Side-chain edits in a minibinder for a DUF2442 protein

A tryptophan on a helix, with a histidine and a phenylalanine nearby, marked the site on the target, a DUF2442 domain-containing protein from Bacteroidota. All structures and effects described here were computed predictions, and real binding may differ.

Target sequence: MISKKRNGFRKITVDNAIYYWRLNNVIEIRPDQNQSNKLEIDFGYFDHWEFANHPEERPEDFEPKIVTPGFIKRIIQNAIQLDWDINDKNKVLKLSYRNNEFRILE

Starting binder: MLEDLIAVLFDILLKILKENKVPEKVLKKVEKLKKEAIGAKSVKELKKLVKKFRKYAKKIERDYGIIIPDDEYFEALVELKEYIKEEEKKENQ

Backbone model:
């Protein structure tokens, strides 16, 4: 069971359902009713410090720069439209976010 | 000047944090790190403070979802790291 305070997860309500989310290089989202189900968003995060000595190797910049509750809501709604089934147990769905578009990762 | 590079890095972070209304405690800690870095008396001390800053910036990112990725910040970071590298060469000669 994920602790809300100790694991850095925040709570959000989207369309009358409760989810927990956190940012750690990717965005991780879990439904309250089925926390074995994980939605994972790769938005292209990279650590600027890793490239300060090698600026020519810096990856393409990413968005968003601030992960807001509004963006988390948008993620959840898009994932449901992409057939994320929050009742599936022990399932991971991975999406990418690039150019203002969500896509399923293979 | 070194003081200017340090000020640019910290002021970019402080501006972003203020715009996103983080608690005053967070702002005060970043301001304290800024003052300590500007007041550093050796390259060794400066490297230690820059490492503390990096660690704290990563914590802010995780705790508040705030990622600091503009070109001015990156350019200042590159210049600061080049400065530290050159000063280390002088001390080792």

In the starting model, Val50, Phe53 and Arg54 of the binder's third helix lay against that tryptophan, target Trp49. The following binder loop paired with the backbone of target Lys65 and Val67, and the fourth helix covered target His48 and Ala52. Each mutant was made from, and compared with, the best binder so far, called the reference.

1. Carrying lysine 58 to methionine and phenylalanine 74 to aspartate, the binder was predicted to attach far less firmly. Binder Lys58 had hydrogen-bonded to target Tyr45, and binder Phe74 had nestled among target His48, Phe51, Ala52, Pro55 and Arg58. The mutant could not be placed reliably, perhaps because it lost a hydrogen-bond donor, put a charge where a nonpolar ring had been, or both.

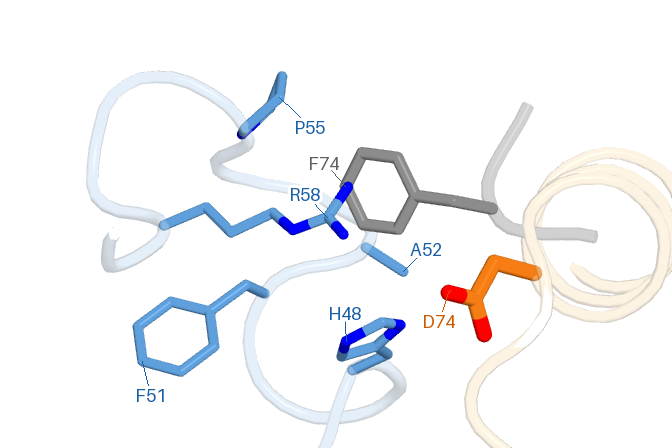
Phenylalanine 74 to aspartate, with the old side chain gray, the new one orange, and target His48, Phe51, Ala52, Pro55 and Arg58 blue. In every panel, a dashed line is a polar contact in that particular model; the discussion ignores those that don't recur across predictions.

2. Phenylalanine 53 to glutamine probably left the modelled binder holding less tightly. The ring had rested against target Trp49, and without it no dependable arrangement emerged. A polar amide seemed a poorer partner for the broad indole surface.

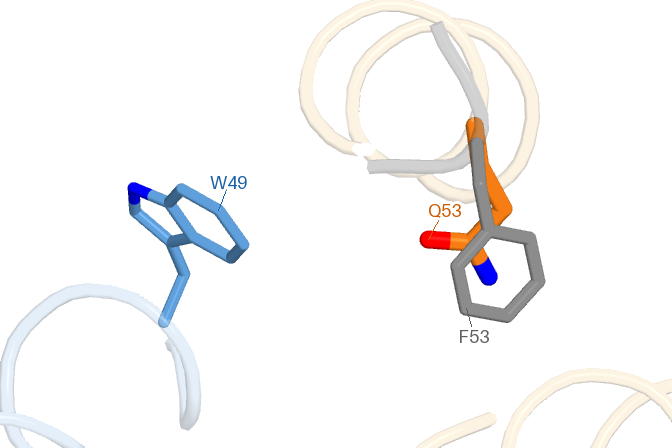
Phenylalanine 53 to glutamine, beside target Trp49.

3. For lysine 35 to glutamate, the predicted outcome against the reference was a wash. Neither side chain, on the second helix, kept contact with the target, which may be why reversing the charge mattered little. The starting design remained the reference.

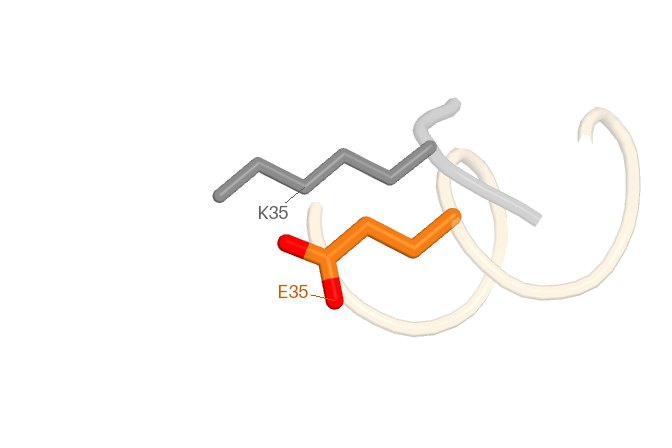
Lysine 35 to glutamate, with no target residue close enough to draw.

4. By the model's reckoning, the mutant with aspartate 11 to glutamate and leucine 13 to valine was a stronger binder, and it became the reference. Neither first-helix position held the target before or after, although binder Asn20 now met target Ile66. Any benefit was presumably indirect and could not be assigned to either edit.

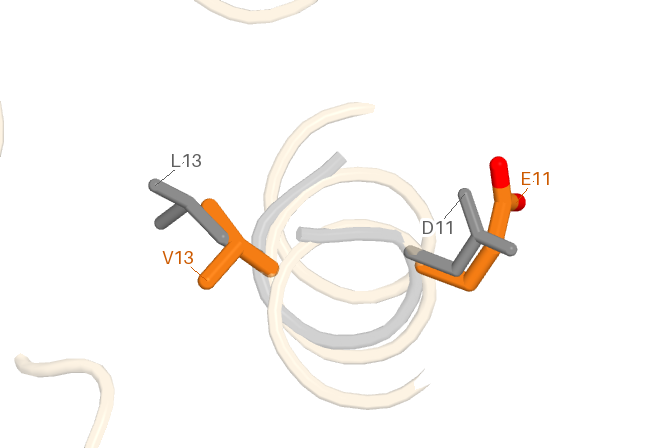
Aspartate 11 to glutamate and leucine 13 to valine, with no target residue in range.

5. With lysine 35 to glutamate, alanine 57 to isoleucine and aspartate 63 to isoleucine, the binder was expected to attach more firmly, and all three edits were kept. Binder Asp63 had only grazed target Arg10 in the reference, whereas Ile63 made a backbone hydrogen bond to it. The other edited positions had no lasting contacts. Meanwhile, binder Asn20 and Leu77 lost touch with target Ile66 and His48, respectively, and binder Lys81 lost a hydrogen bond to target Trp49. These mixed changes did not readily explain the gain.

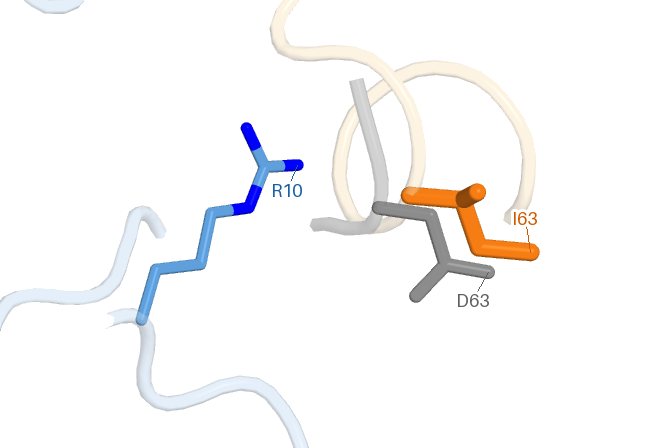
Aspartate 63 to isoleucine, beside target Arg10.

6. Isoleucine 12 to valine probably left the modelled binder holding about as tightly, and the edit was not kept. It trimmed one carbon from a first-helix side chain that engaged the target in neither form.

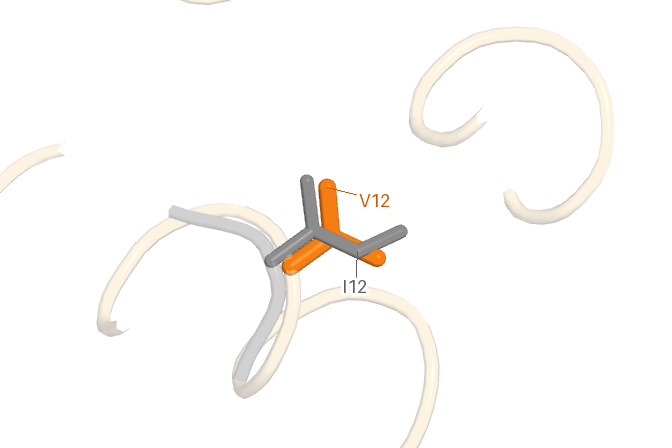
Isoleucine 12 to valine, with no target residue near enough to show.

7. For alanine 37 to methionine, the computed outcome was a gain, and this mutant became the reference. Neither residue, on the second helix, made lasting contact with the target. However, binder Leu77 regained target His48 while leaving target Ala52, and binder Lys81 recovered its bond to the backbone of target Trp49 and reached target Asn53. The larger side chain may have adjusted how the fourth helix sat.

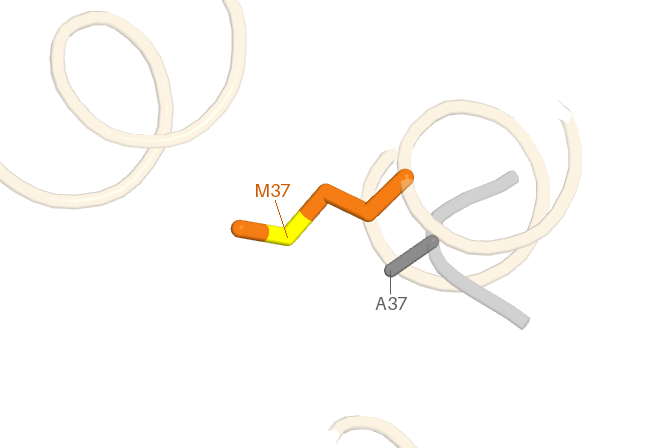
Alanine 37 to methionine, too far from the target for its residues to appear.

8. The mutant with aspartate 70 to tyrosine and lysine 81 to tryptophan was, by the model's estimate, a far weaker binder than the reference. Binder Asp70 had skirted target His48, Asp61 and Lys65, while binder Lys81 had lain along target Trp49, Ala52 and Asn53. The mutant found no trustworthy fit, and either bulky ring might have crowded the interface.

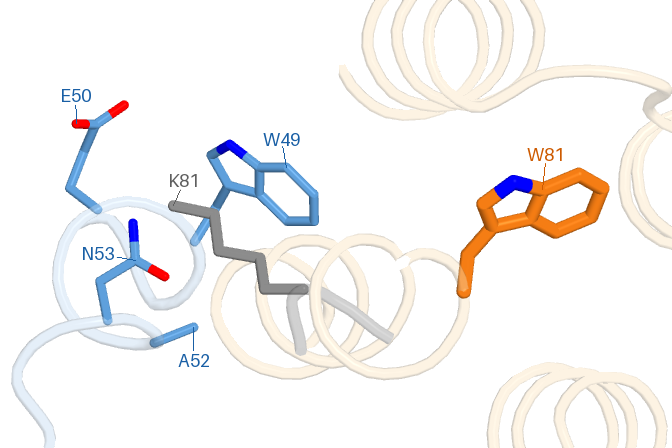
Lysine 81 to tryptophan, laid onto the earlier design's pose, near target Trp49, Glu50, Ala52 and Asn53.

9. Bearing arginine 62 to lysine and isoleucine 67 to lysine, the binder was predicted to attach much less firmly. Binder Arg62 had hydrogen-bonded to target Asn24, and binder Ile67 had occupied a hydrophobic patch formed by target Leu23, Phe43, Tyr45 and Phe62. Placement became uncertain. Burying a charge in that patch was a plausible cause, though the edits were not separated.

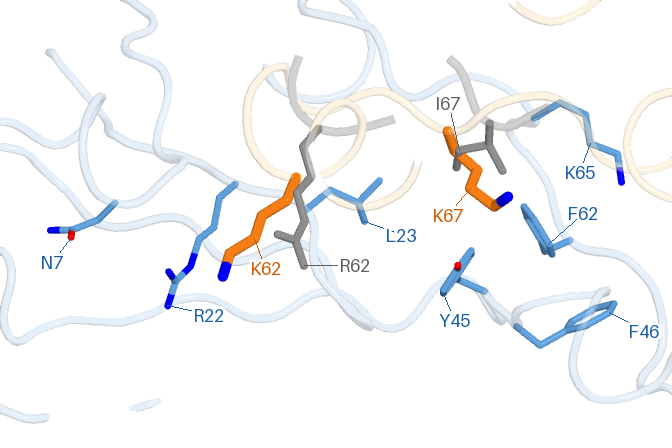
Isoleucine 67 to lysine and arginine 62 to lysine, with target residues including Leu23, Tyr45, Phe62 and Lys65.

10. Lysine 58 to tyrosine, isoleucine 66 to tyrosine and lysine 81 to valine probably left the modelled binder holding far less tightly. Binder Lys58 had bonded to target Asn25 and Tyr45, binder Ile66 had leaned on the target's own Ile66, and binder Lys81 had bonded to the backbone of target Trp49. No clear binding mode survived, possibly owing to the lost amino groups or the added bulk in the loop.

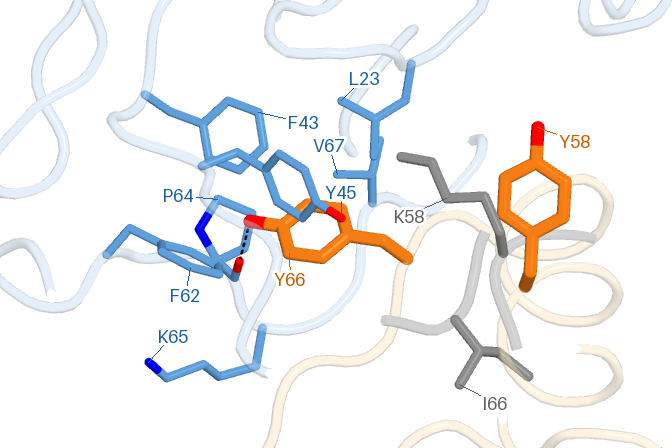
Isoleucine 66 to tyrosine and lysine 58 to tyrosine, with target residues including Tyr45, Phe62, Lys65 and Val67.

11. For arginine 62 to lysine, proline 69 to threonine and phenylalanine 74 to glutamine, the predicted outcome was a large loss. The binder shifted. Its Thr69 met target Phe43, Tyr45 and Phe62 and bonded to the target backbone from Pro64 to Ile66, but its Gln74 kept only target His48 of the ring's former partners, and its Lys62 merely brushed target Arg10. Binder Val50 left target Trp49, the salt bridge from binder Arg54 to target Asp47 broke, and bonds to target Asn24 and Asn25 disappeared. New contacts evidently did not repay those lost.

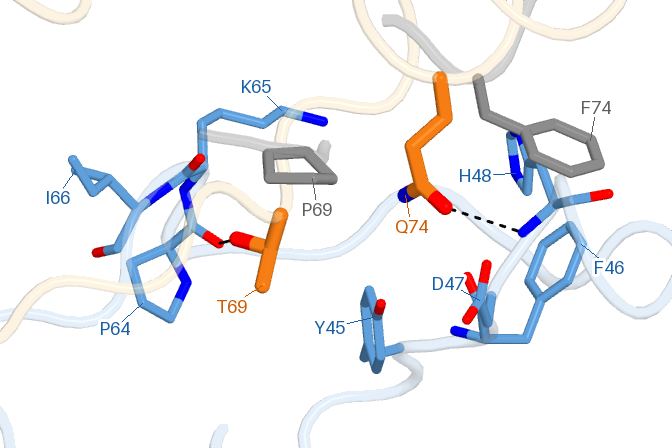
Proline 69 to threonine and phenylalanine 74 to glutamine, with the old binder laid onto the new pose, near target Tyr45, His48 and Lys65.

12. As modelled, the mutant with arginine 54 to tyrosine and glycine 65 to tryptophan was a much weaker binder, with no settled position. Tyrosine could not replace the salt bridge to target Asp47. Binder Gly65 had paired backbone to backbone with target Val67, a close approach that a large indole might have obstructed.

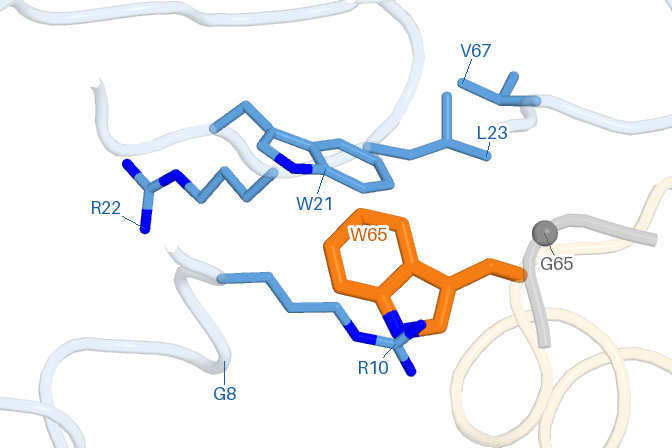
Glycine 65 to tryptophan, with target residues including Arg10, Trp21, Leu23 and Val67.

13. Carrying arginine 62 to leucine and leucine 80 to phenylalanine, the binder was expected to attach far less firmly, and its placement was doubtful. A leucine side chain could not hydrogen-bond to target Asn24 as the arginine had. Binder Leu80 had only skimmed target Trp49, where a larger ring may have fitted poorly.

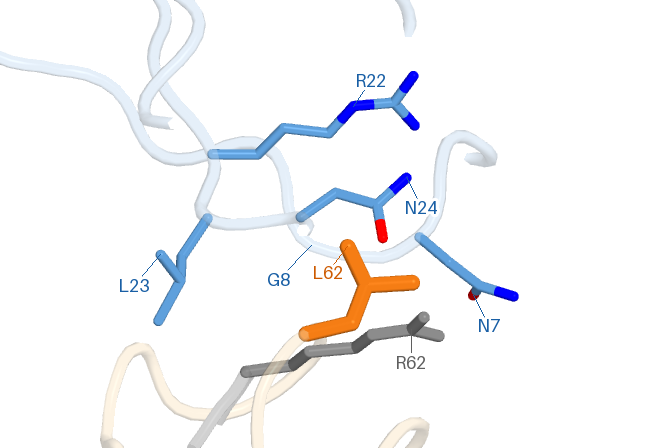
Arginine 62 to leucine, near target Asn7, Gly8, Arg22, Leu23 and Asn24.

14. Isoleucine 63 to valine and aspartate 70 to proline probably left the modelled binder holding much less tightly, with no convincing fit. Binder Ile63 had bonded to target Arg10 through its backbone, which valine could in principle also do. Proline restricts backbone geometry and may have distorted the loop, but neither edit was tested alone.

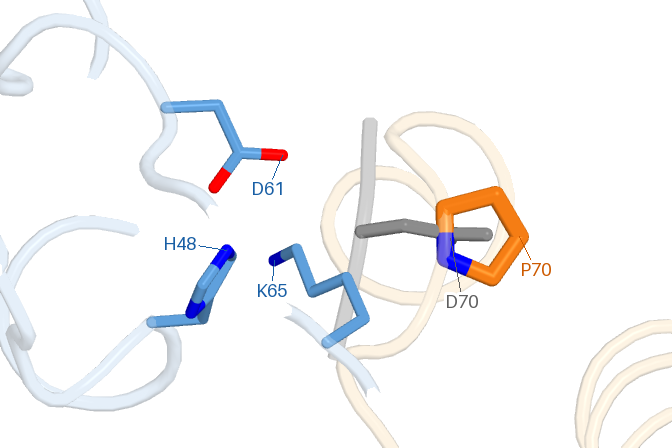
Aspartate 70 to proline, laid onto the earlier design's pose, near target His48, Asp61 and Lys65.

15. For lysine 58 to serine, the computed outcome against the reference was a large loss. The lysine had reached from the third helix to hydrogen-bond with target Asn25 and Tyr45, and this edit alone left the complex ill defined. Serine was probably too short, and like the methionine and tyrosine tried earlier, it lacked the charged amino group.

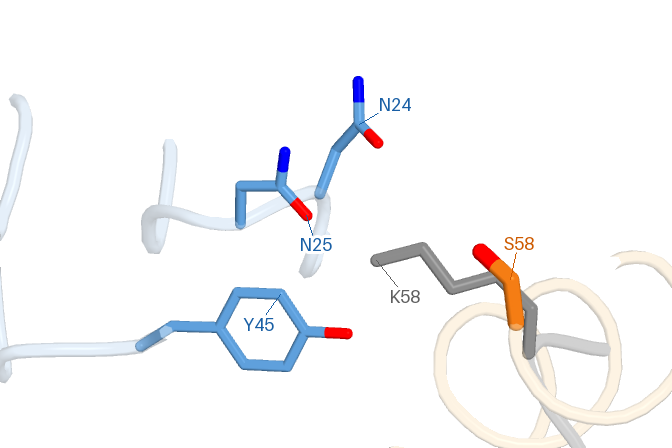
Lysine 58 to serine, beside target Asn24, Asn25 and Tyr45.

16. By the model's reckoning, the mutant with isoleucine 66 to asparagine and lysine 85 to asparagine was a far weaker binder, and it could not be positioned with assurance. Binder Lys85 had made no regular contact, so suspicion fell, without proof, on losing the nonpolar contact between binder Ile66 and target Ile66.

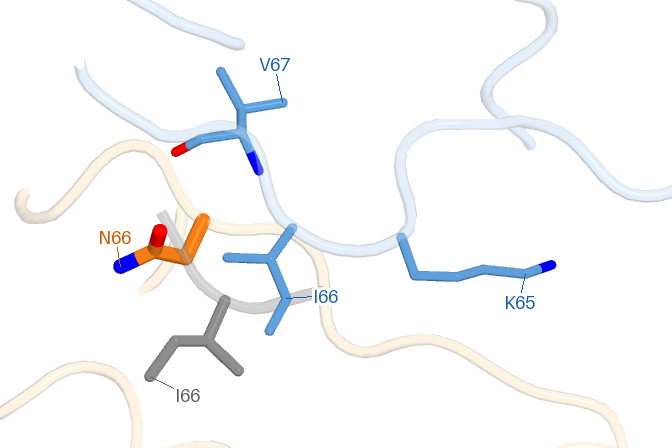
Binder isoleucine 66 to asparagine, beside target Lys65, Ile66 and Val67.

17. With aspartate 70 to threonine, the binder was predicted to attach far less firmly, and no reliable complex emerged. The aspartate's faint contacts with target His48, Asp61 and Lys65 did not explain so large an effect. It may have shaped the loop or complemented the charge of target Lys65, roles that tyrosine and proline could also have failed to fill.

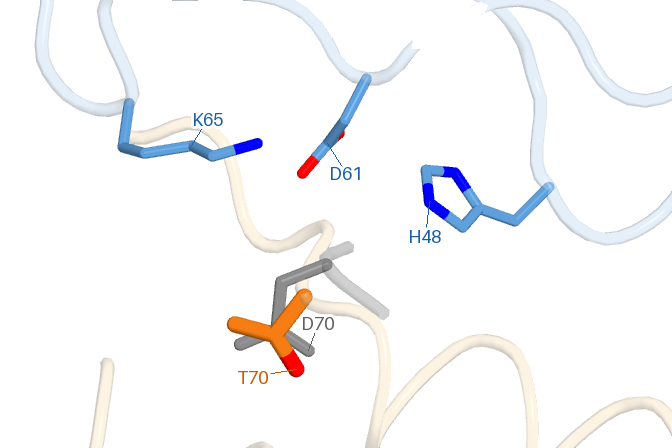
Aspartate 70 to threonine, near target His48, Asp61 and Lys65.

18. Asparagine 20 to glutamate probably left the modelled binder holding far less tightly. On the first helix, the asparagine had scarcely reached target Ile66, whereas the glutamate rested against it. Bringing a charge onto a nonpolar side chain may have cost more than the closer contact returned.

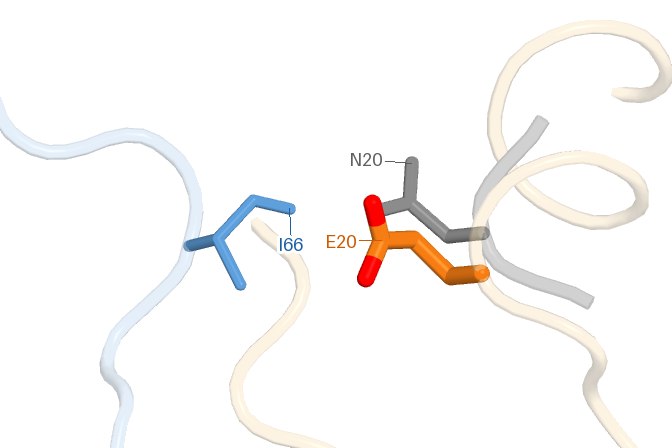
Asparagine 20 to glutamate, beside target Ile66.

19. For phenylalanine 74 to aspartate and leucine 77 to valine, the predicted outcome was a large loss, with no credible placement. Binder Phe74 had filled the surface around target Phe51 and Pro55, and binder Leu77 had spanned target His48 and Trp49. Both edits removed nonpolar bulk from the fourth helix, and either could have been responsible.

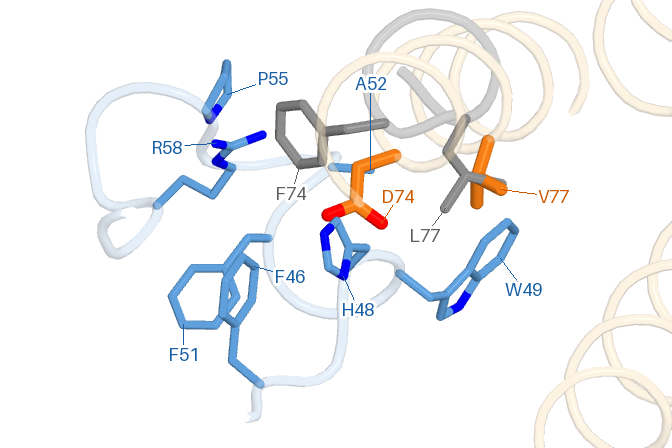
Phenylalanine 74 to aspartate and leucine 77 to valine, laid onto the earlier design's pose, near target His48, Trp49, Phe51 and Pro55.

The best design was mutant 7, predicted to bind far better than the start. It carried aspartate 11 to glutamate, leucine 13 to valine, lysine 35 to glutamate, alanine 37 to methionine, alanine 57 to isoleucine and aspartate 63 to isoleucine.

Final binder: MLEDLIAVLFEIVLKILKENKVPEKVLKKVEKLKEEMIGAKSVKELKKLVKKFRKYIKKIERIYGIIIPDDEYFEALVELKEYIKEEEKKENQ

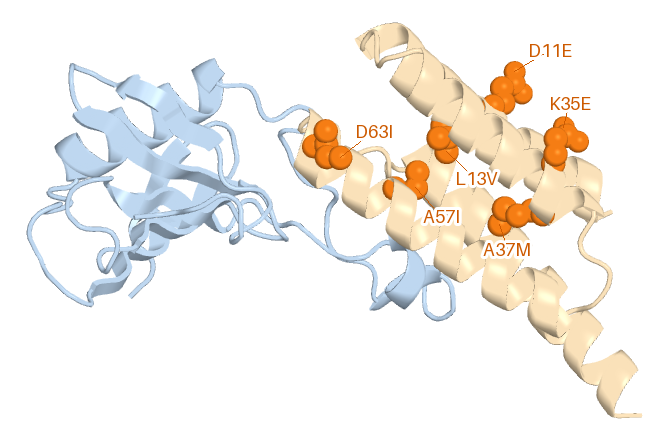
The final complex, with the target pale blue, the binder pale orange and side chains that differ from the start as orange spheres.

The predictions favored a binder that covered the target's hydrophobic surfaces with nonpolar side chains: Ile67 in the patch around target Phe43 and Phe62, Ile66 against target Ile66, and Val50, Phe74, Leu77 and Val78 along the helix bearing target Trp49. Around these they favored long, charged side chains, with binder Lys58 reaching target Asn25 and Tyr45, binder Arg54 target Asp47, binder Arg62 target Asn24, and binder Lys81 the backbone of target Trp49. Single edits supported keeping binder Lys58, Asp70, Asn20 and Phe53, although the last was tested only in the starting design and was not among the final contacts. The case for the others rested on contacts and combined edits.

The changes to avoid, by these predictions, were charged or polar groups against the nonpolar surfaces, shortening binder Lys58, and added bulk or altered geometry in the binder loop from Gly65 to Asp70. The predicted gains came from mutants that kept the main contact residues and were edited mostly outside the interface, in the binder's supporting helices.